Engineer: The target is the type VI secretion system lipoprotein TssJ from Methylococcaceae: MKRYFLLSIVNFMLLGCAGDPPLQPLPPPPTIVNLQIDAASNLNADNNGNGAPVMLRIYELRERSAFQSSDFFALFNNDQATLAADLVRKQELLLTPGETKKLTIKPDDNVRSLGFFAGFRQLDTAQWRAVAEFQLNRSQTYNVKLQNNQLSVAPAP

The starting design is a 63-residue minibinder: MPSEDDLIDEFLGQIMRQHMRQLVRKYRAAGASPAAIRRALRKLRKRFRRYRRAWKKRRREQQ

The two are predicted to dock like this:
Amino acid sequence: MKRYFLLSIVNFMLLGCAGDPPLQPLPPPPTIVNLQIDAASNLNADNNGNGAPVMLRIYELRERSAFQSSDFFALFNNDQATLAADLVRKQELLLTPGETKKLTIKPDDNVRSLGFFAGFRQLDTAQWRAVAEFQLNRSQTYNVKLQNNQLSVAPAP
Amino acid sequence: MPSEDDLIDEFLGQIMRQHMRQLVRKYRAAGASPAAIRRALRKLRKRFRRYRRAWKKRRREQQ
């Protein structure tokens, strides 16, 4: 019993002192996506031109194609089923005319895109969908602009 | 200043009316009966009531 105990101690100390461990690769930098959200005074305007509130959903997606091919009503009413395995996480914001918001997203490793969905009341000429394909392992900023029934997303300078 | 509950109600009122118009248009084009349209509208209103309750609950939990 003492002999096995001494061998165990010596083996443990030899492993700790046996030589330099191999260099471990540096961990990748975190992925951080900053959103600057600007809602214009004419946001979601009615027929008189008065701005109105709008729901903005931000989807964290493994893959963008189901989101981009989906119908407005399918996304609004049944986004979980419509996006299925592509949907990792969502957030819902209620935006008011003239409002600005800042939001930070730290996507999980399996997320490749952000999908933006705005619940505009006038769909016939609406741009209610946008996608941002961010790069992994860096900090990046997108400007998210909502004017009337137009949603746009672009990298910030 | 309107509460967030009031803003949620305003938004859902607007978009629910849009959904109802689209549903009626689509069902009529497909030749659906008035009774089928009424059933579909009741289902749609029930879905919106559930959505409204869930949204207001999530918002209160964030405060």

Where do they meet?

Analyst: The binder's first helix lays Phe11 against the target's Val54, Met55, Phe76, Leu94 and Gly119, and Ile15 against Phe72, Phe76 and Gly119. Its Gln14 and Gln18 reach the target's loop at Arg121. From the second helix, Trp55 covers the target's Met55 and Leu94, while Arg47, Tyr51 and Arg58 make polar contacts. All structures and binding effects here are computed, not measured, and may be mistaken.

Engineer: Every mutation is in the binder, and each candidate is compared with the parent sequence, the best so far. Which way do Gln18 to Trp and Arg58 to Glu push predicted binding?

Analyst: Downward, with no reliable bound structure. Gln18 hydrogen-bonds to the backbone of target Arg121, and Arg58 pairs with target Glu92. Glutamate there might be repelled, but either mutation could be responsible.

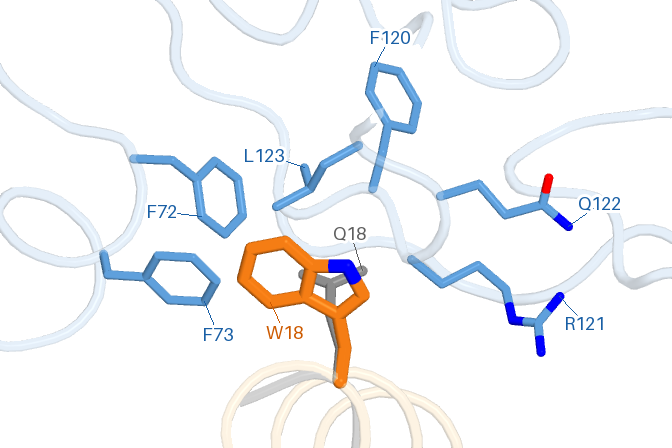
Gln18 to Trp, overlaid on the parent's pose near Phe73, Arg121 and Leu123, with the old side chain gray, the new orange and target residues blue. In every panel, a dashed line is a polar contact in that particular model; a bond that most other predictions lack is treated as absent in the text.

Engineer: Are Phe11 to Glu and Arg47 to Ser predicted to strengthen or weaken binding?

Analyst: To weaken it, and the placement is uncertain. Glutamate brings charge to a largely nonpolar patch, while serine is probably too short for Arg47's hydrogen bonds to target Asn77 and Asn78.

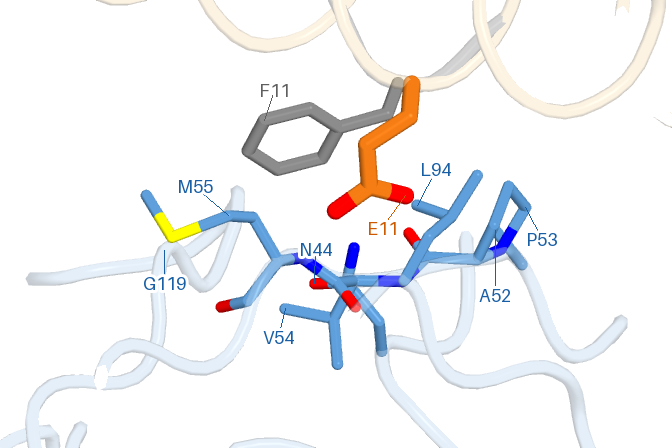
Phe11 to Glu, overlaid on the parent's pose near target Val54, Met55 and Leu94.

Engineer: Is predicted binding gained or reduced with Arg59 to Phe?

Analyst: Reduced, without a dependable pose. Arg59, on the second helix, has no consistent contact with the target, so the contacts don't explain this.

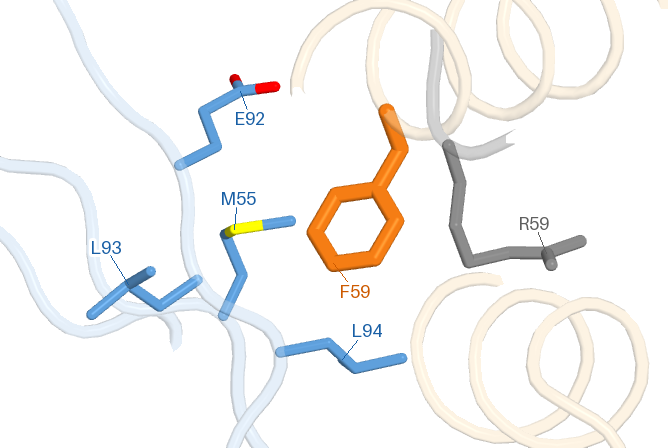
Arg59 to Phe near target Met55, Glu92 and Leu94.

Engineer: Do Phe11 to Leu and Gln14 to Gly weaken or strengthen the modelled grip?

Analyst: They weaken it, and no convincing complex forms. Leucine offers less surface than the ring, while glycine gives up the side chain that hydrogen-bonds to target Arg121 and may loosen the helix.

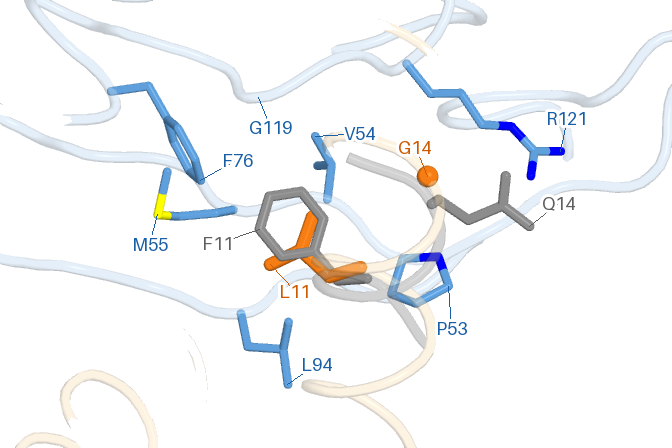
Phe11 to Leu and Gln14 to Gly near target Met55, Phe76 and Arg121.

Engineer: Any predicted benefit from Ile15 to Leu, Arg47 to Tyr, Tyr51 to Phe and Trp55 to Tyr?

Analyst: None; the set is a liability and leaves the pose unresolved. Phe51 lacks the hydroxyl that bonds to target Arg57 and Glu92, but the blame can't be assigned among these mutations.

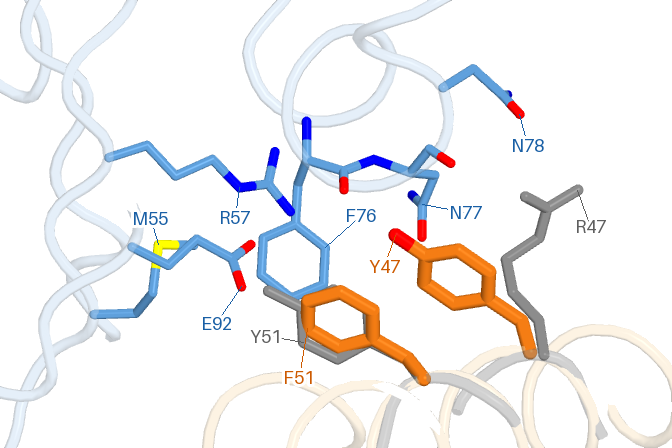
Tyr51 to Phe and Arg47 to Tyr, overlaid on the parent's pose near target Arg57, Asn77 and Glu92.

Engineer: Is the candidate with Leu7 to Asp, Phe11 to Leu, Leu12 to Tyr and Arg47 to Phe predicted to bind worse than its parent?

Analyst: Yes, worse, again without a trustworthy pose. Aspartate puts charge where Leu7 rests on target Leu94 and Thr96, and Phe47 cannot make arginine's side-chain hydrogen bonds. Leu12 only grazes target Phe76. No single cause can be isolated.

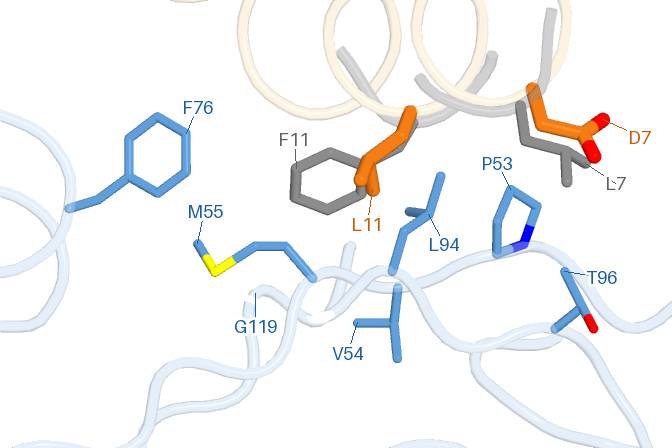
Phe11 to Leu and Leu7 to Asp, overlaid on the parent's pose near target Phe76, Leu94 and Thr96.

Engineer: In which direction does Phe11 to Asn alone move predicted binding?

Analyst: Downward, with no settled placement. A small polar amide probably cannot replace the ring's cover over target Val54, Met55, Phe76 and Leu94. The starting design remains the parent.

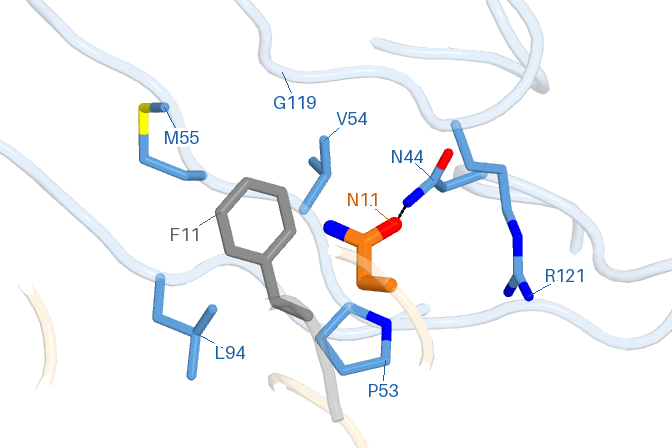
Phe11 to Asn near target Val54, Met55 and Leu94.

Engineer: Should we expect stronger or weaker binding from Gln18 to Asp, His19 to Asn, Gln22 to His and Arg58 to Lys?

Analyst: Stronger, by prediction. Asp18 trades a backbone hydrogen bond for a salt bridge with target Arg121. Asn19 and His22 both rest on target Phe73, though His19's contacts with Phe76 and Asn77 go. Lys58 scarcely reaches target Glu92, and Tyr51 loses its bond to target Arg57. The credit belongs to the group, which becomes the parent sequence.

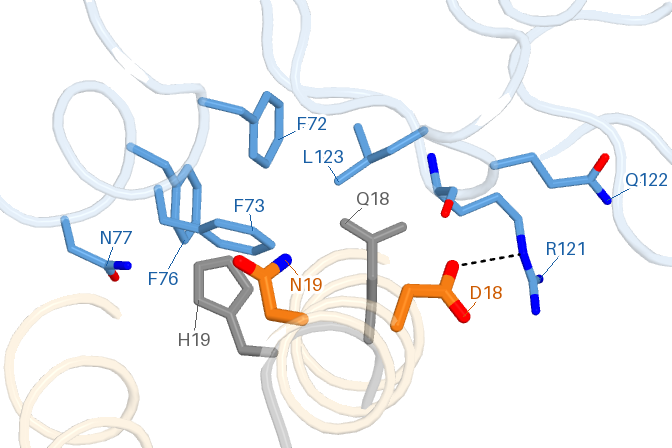
Gln18 to Asp and His19 to Asn near target Phe73, Asn77 and Arg121.

Engineer: Does Asp18 to Ser gain or reduce predicted binding?

Analyst: It brings a large gain and is carried forward. The salt bridge disappears, serine only brushes target Phe73 and Arg121, and the binder's Leu7 picks up target Pro53. Perhaps holding a charge beside that aromatic surface costs more than the bridge repays.

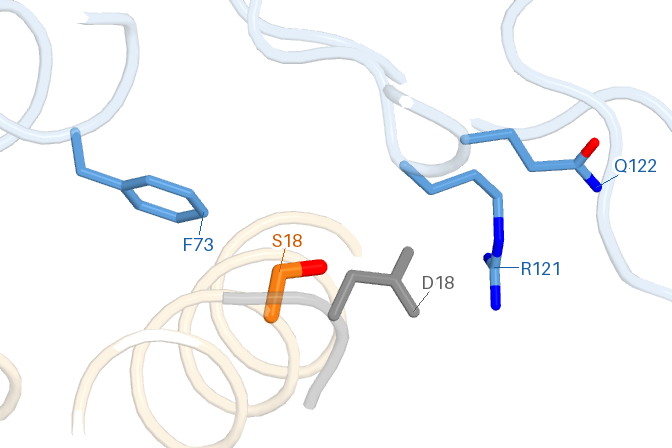
Asp18 to Ser near target Phe73 and Arg121.

Engineer: Does Gln14 to Phe loosen or tighten the modelled grip?

Analyst: It tightens it, so Phe14 joins the parent. Here Gln14 hydrogen-bonds to target Asn44 and the Gly119 backbone, whereas the ring lies against Asn44 and Arg121. Arginine's flat end and long stem suit aromatic packing, which plausibly outweighs the lost bonds.

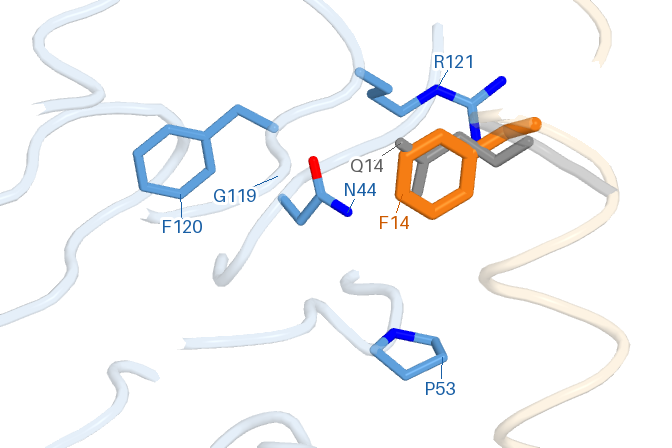
Gln14 to Phe near target Asn44, Gly119 and Arg121.

Engineer: Any predicted benefit from Leu7 to Ala?

Analyst: No benefit, no harm. Alanine keeps the contact with target Pro53 and drops Thr96, suggesting that leucine's extra reach matters little. The parent retains Leu7.

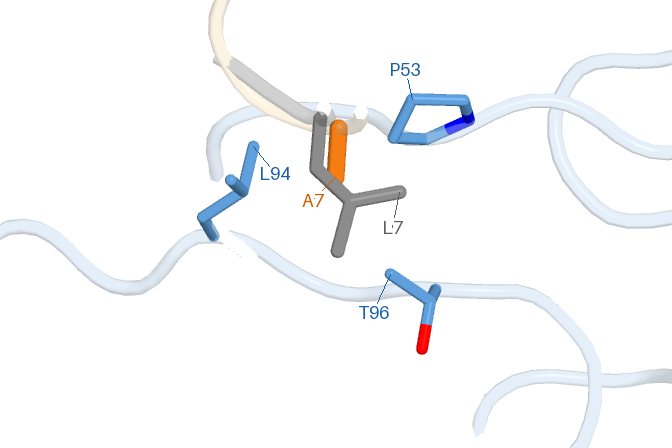
Leu7 to Ala near target Pro53 and Thr96.

Engineer: Is the Ser18 to Leu candidate worse than the parent in predicted binding?

Analyst: No, about equivalent. Leucine fits against target Phe73 and Leu123, which serine hardly reaches, and the binder's Phe14 adds target Gly119. More contact needn't mean more predicted affinity, and Ser18 stays.

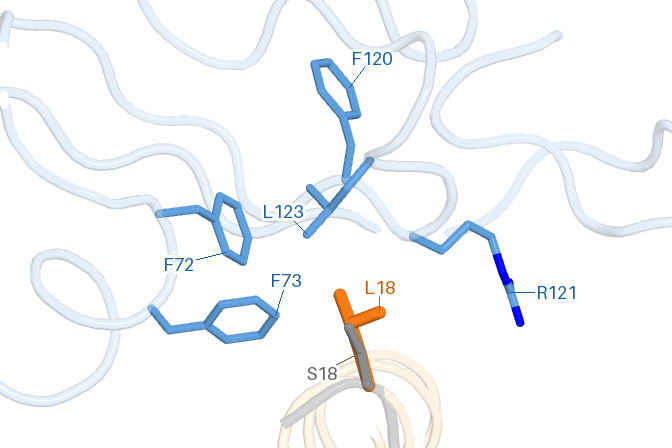
Ser18 to Leu near target Phe73 and Leu123.

Engineer: Where do Phe11 to Asn and Ser18 to Leu together push predicted binding?

Analyst: Sharply downward. Asn11 hydrogen-bonds to the target backbone at Pro53, Met55 and Gly119 but abandons Phe76 and Leu94, and the binder's Ile15 loses target Phe72. Leu18 touches target Phe73, Arg121 and Leu123. Since Leu18 alone is neutral, the missing ring is the likely cause.

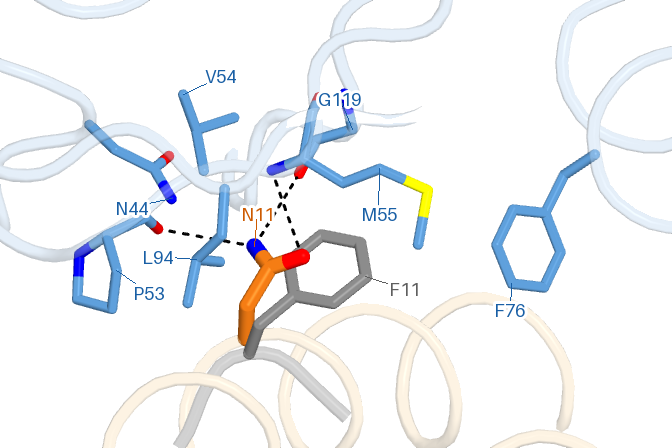
Phe11 to Asn near target Pro53, Met55, Phe76 and Gly119.

Engineer: Are Ile15 to Met and Trp55 to Tyr predicted to strengthen or weaken binding?

Analyst: To strengthen it, and both enter the parent. Met15 keeps target Phe72, Phe76 and Gly119, Tyr55 keeps target Met55 and Leu94, and the binder's Tyr51 now leans on Phe76. Flexible methionine may nestle better among the rings, but neither mutation is isolated.

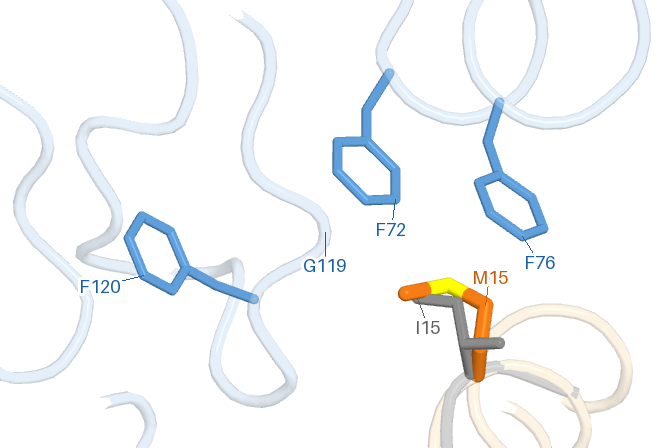
Ile15 to Met near target Phe72, Phe76 and Gly119.

Engineer: Is predicted binding gained or reduced with Leu7 to Ala and Arg59 to Phe?

Analyst: Neither, so the parent stands. Ala7 again drops target Thr96. Phe59 reaches target Met55 and Leu94, and the binder's Tyr51 and Tyr55 gain hydrogen bonds. But its Ile8 and Phe11 lose target Leu94, and its Arg47 comes off Asn77, so the changes may cancel.

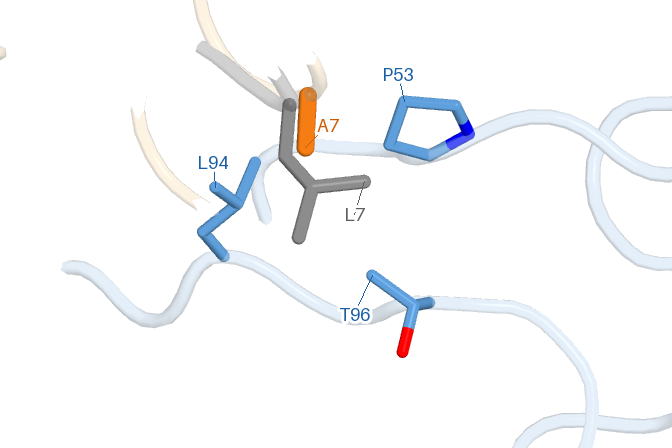
Leu7 to Ala near target Pro53, Leu94 and Thr96.

Engineer: What do Ile8 to Val, Glu10 to Arg, Phe11 to Leu and Asn19 to Tyr do to the modelled grip?

Analyst: They weaken it, and the binder shifts. Tyr19 settles among target Phe72, Phe73, Phe76 and the loop around Phe120. However, Val8 and Arg10 lose target Leu94 and Pro53, and Leu11 touches only Ala52. The new packing apparently cannot offset detaching the early part of the helix.

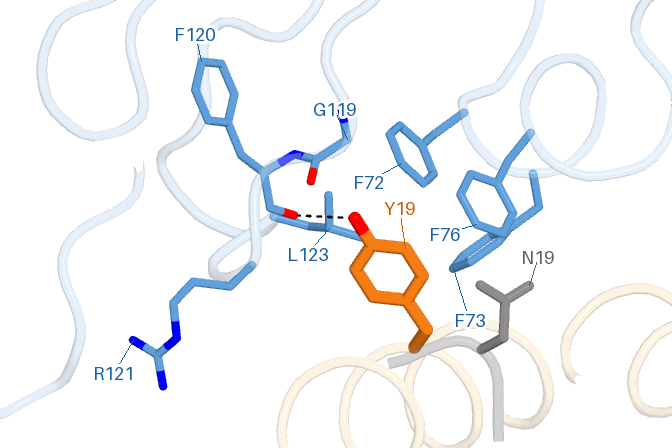
Asn19 to Tyr near target Phe72, Phe73, Phe76 and Phe120.

Engineer: Any predicted benefit from Phe11 to Asn alone in the current parent?

Analyst: None; it is a severe liability, with no credible pose. The improvements elsewhere do not seem to replace the ring's nonpolar packing.

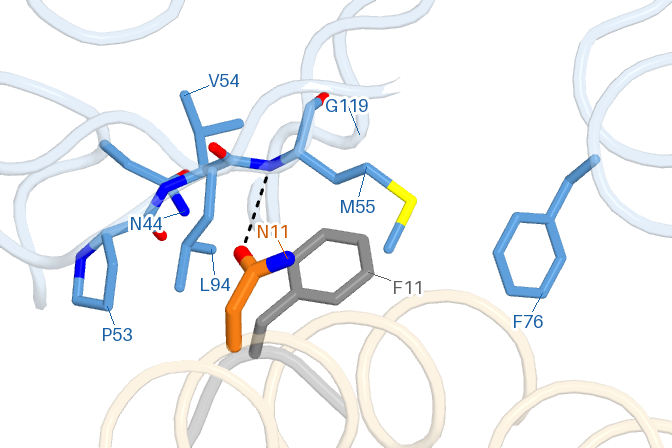
Phe11 to Asn near target Val54, Met55, Phe76 and Leu94.

Engineer: Is the Asn19 to Val candidate predicted to bind worse than the parent?

Analyst: Yes, worse. In this parent, Asn19 touches target Phe73 and hydrogen-bonds to Asn77. Valine adds Phe76 but forfeits that bond, which may be worth more. Its branched shape also suits helices poorly.

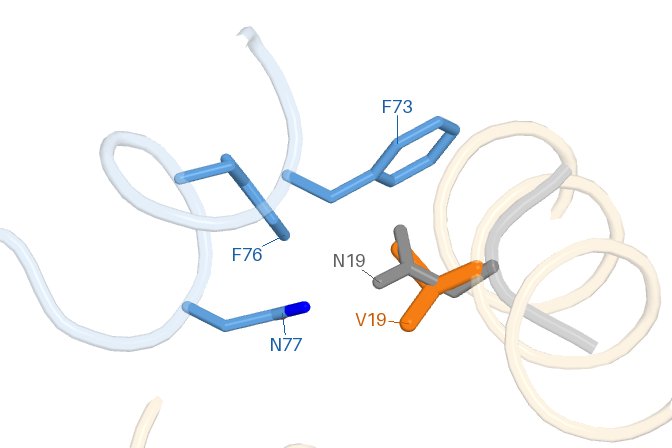
Asn19 to Val near target Phe73, Phe76 and Asn77.

Engineer: In which direction do Glu10 to Gly and Tyr51 to Trp push predicted binding?

Analyst: Steeply downward, with no reliable complex. Glycine removes the side chain resting on target Pro53 and may destabilize the helix. Tryptophan is bulkier than Tyr51, which sits on target Phe76, and lacks its hydroxyl for Glu92. Either could be at fault.

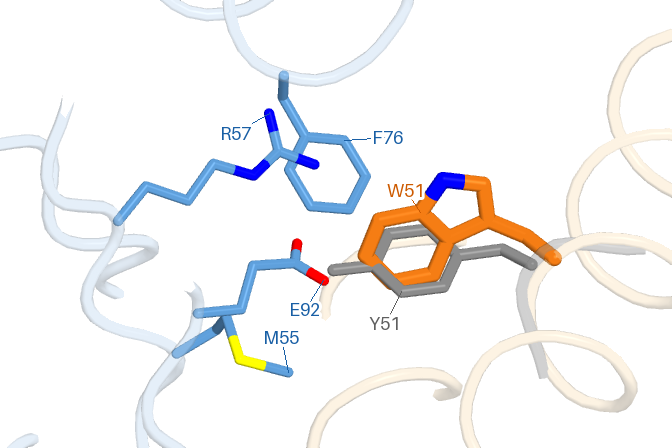
Tyr51 to Trp, overlaid on the parent's pose near target Arg57, Phe76 and Glu92.

Engineer: Which design comes out best overall?

Analyst: The one that adds Met15 and Tyr55 to Phe14, Ser18, Asn19, His22 and Lys58. It is predicted to bind far better than the start, with a confidently modelled interface: MPSEDDLIDEFLGFMMRSNMRHLVRKYRAAGASPAAIRRALRKLRKRFRRYRRAYKKKRREQQ

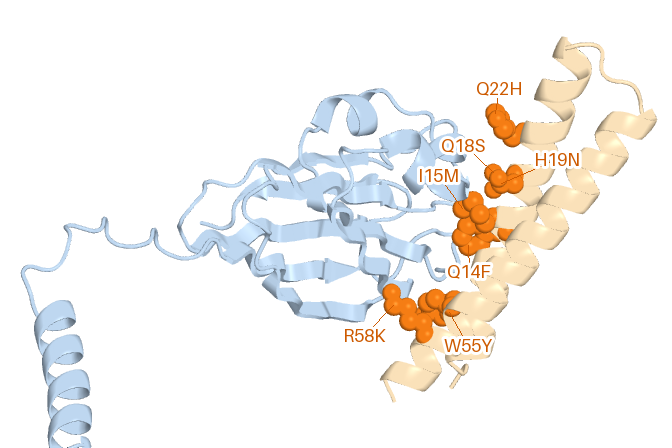
The final complex, with the target pale blue, the binder pale orange and side chains that differ from the start as orange spheres.

Engineer: What does this target want from a binder?

Analyst: The predictions favor a nonpolar core on the first helix: Phe11 over target Val54, Met55, Phe76 and Leu94, an aromatic ring at 14 against target Arg121, and a hydrophobic residue such as Met15 beside target Phe72 and Phe76. They prefer serine or leucine to aspartate at 18, and a hydrogen-bonding Asn19 toward target Asn77, while 7 tolerates alanine.

On the second helix, the favored design has Phe48 and Tyr51 on target Phe76, Tyr51 bonding to Glu92, and Tyr55 over target Met55 and Leu94, though those choices are not isolated.

The predictions argue against replacing Phe11, especially with a polar residue, and against valine at 19. Glycine in the first helix and replacements of Arg47 or Tyr51 also fare poorly, but only alongside other mutations. An added salt bridge or extra contact does not by itself promise better predicted binding.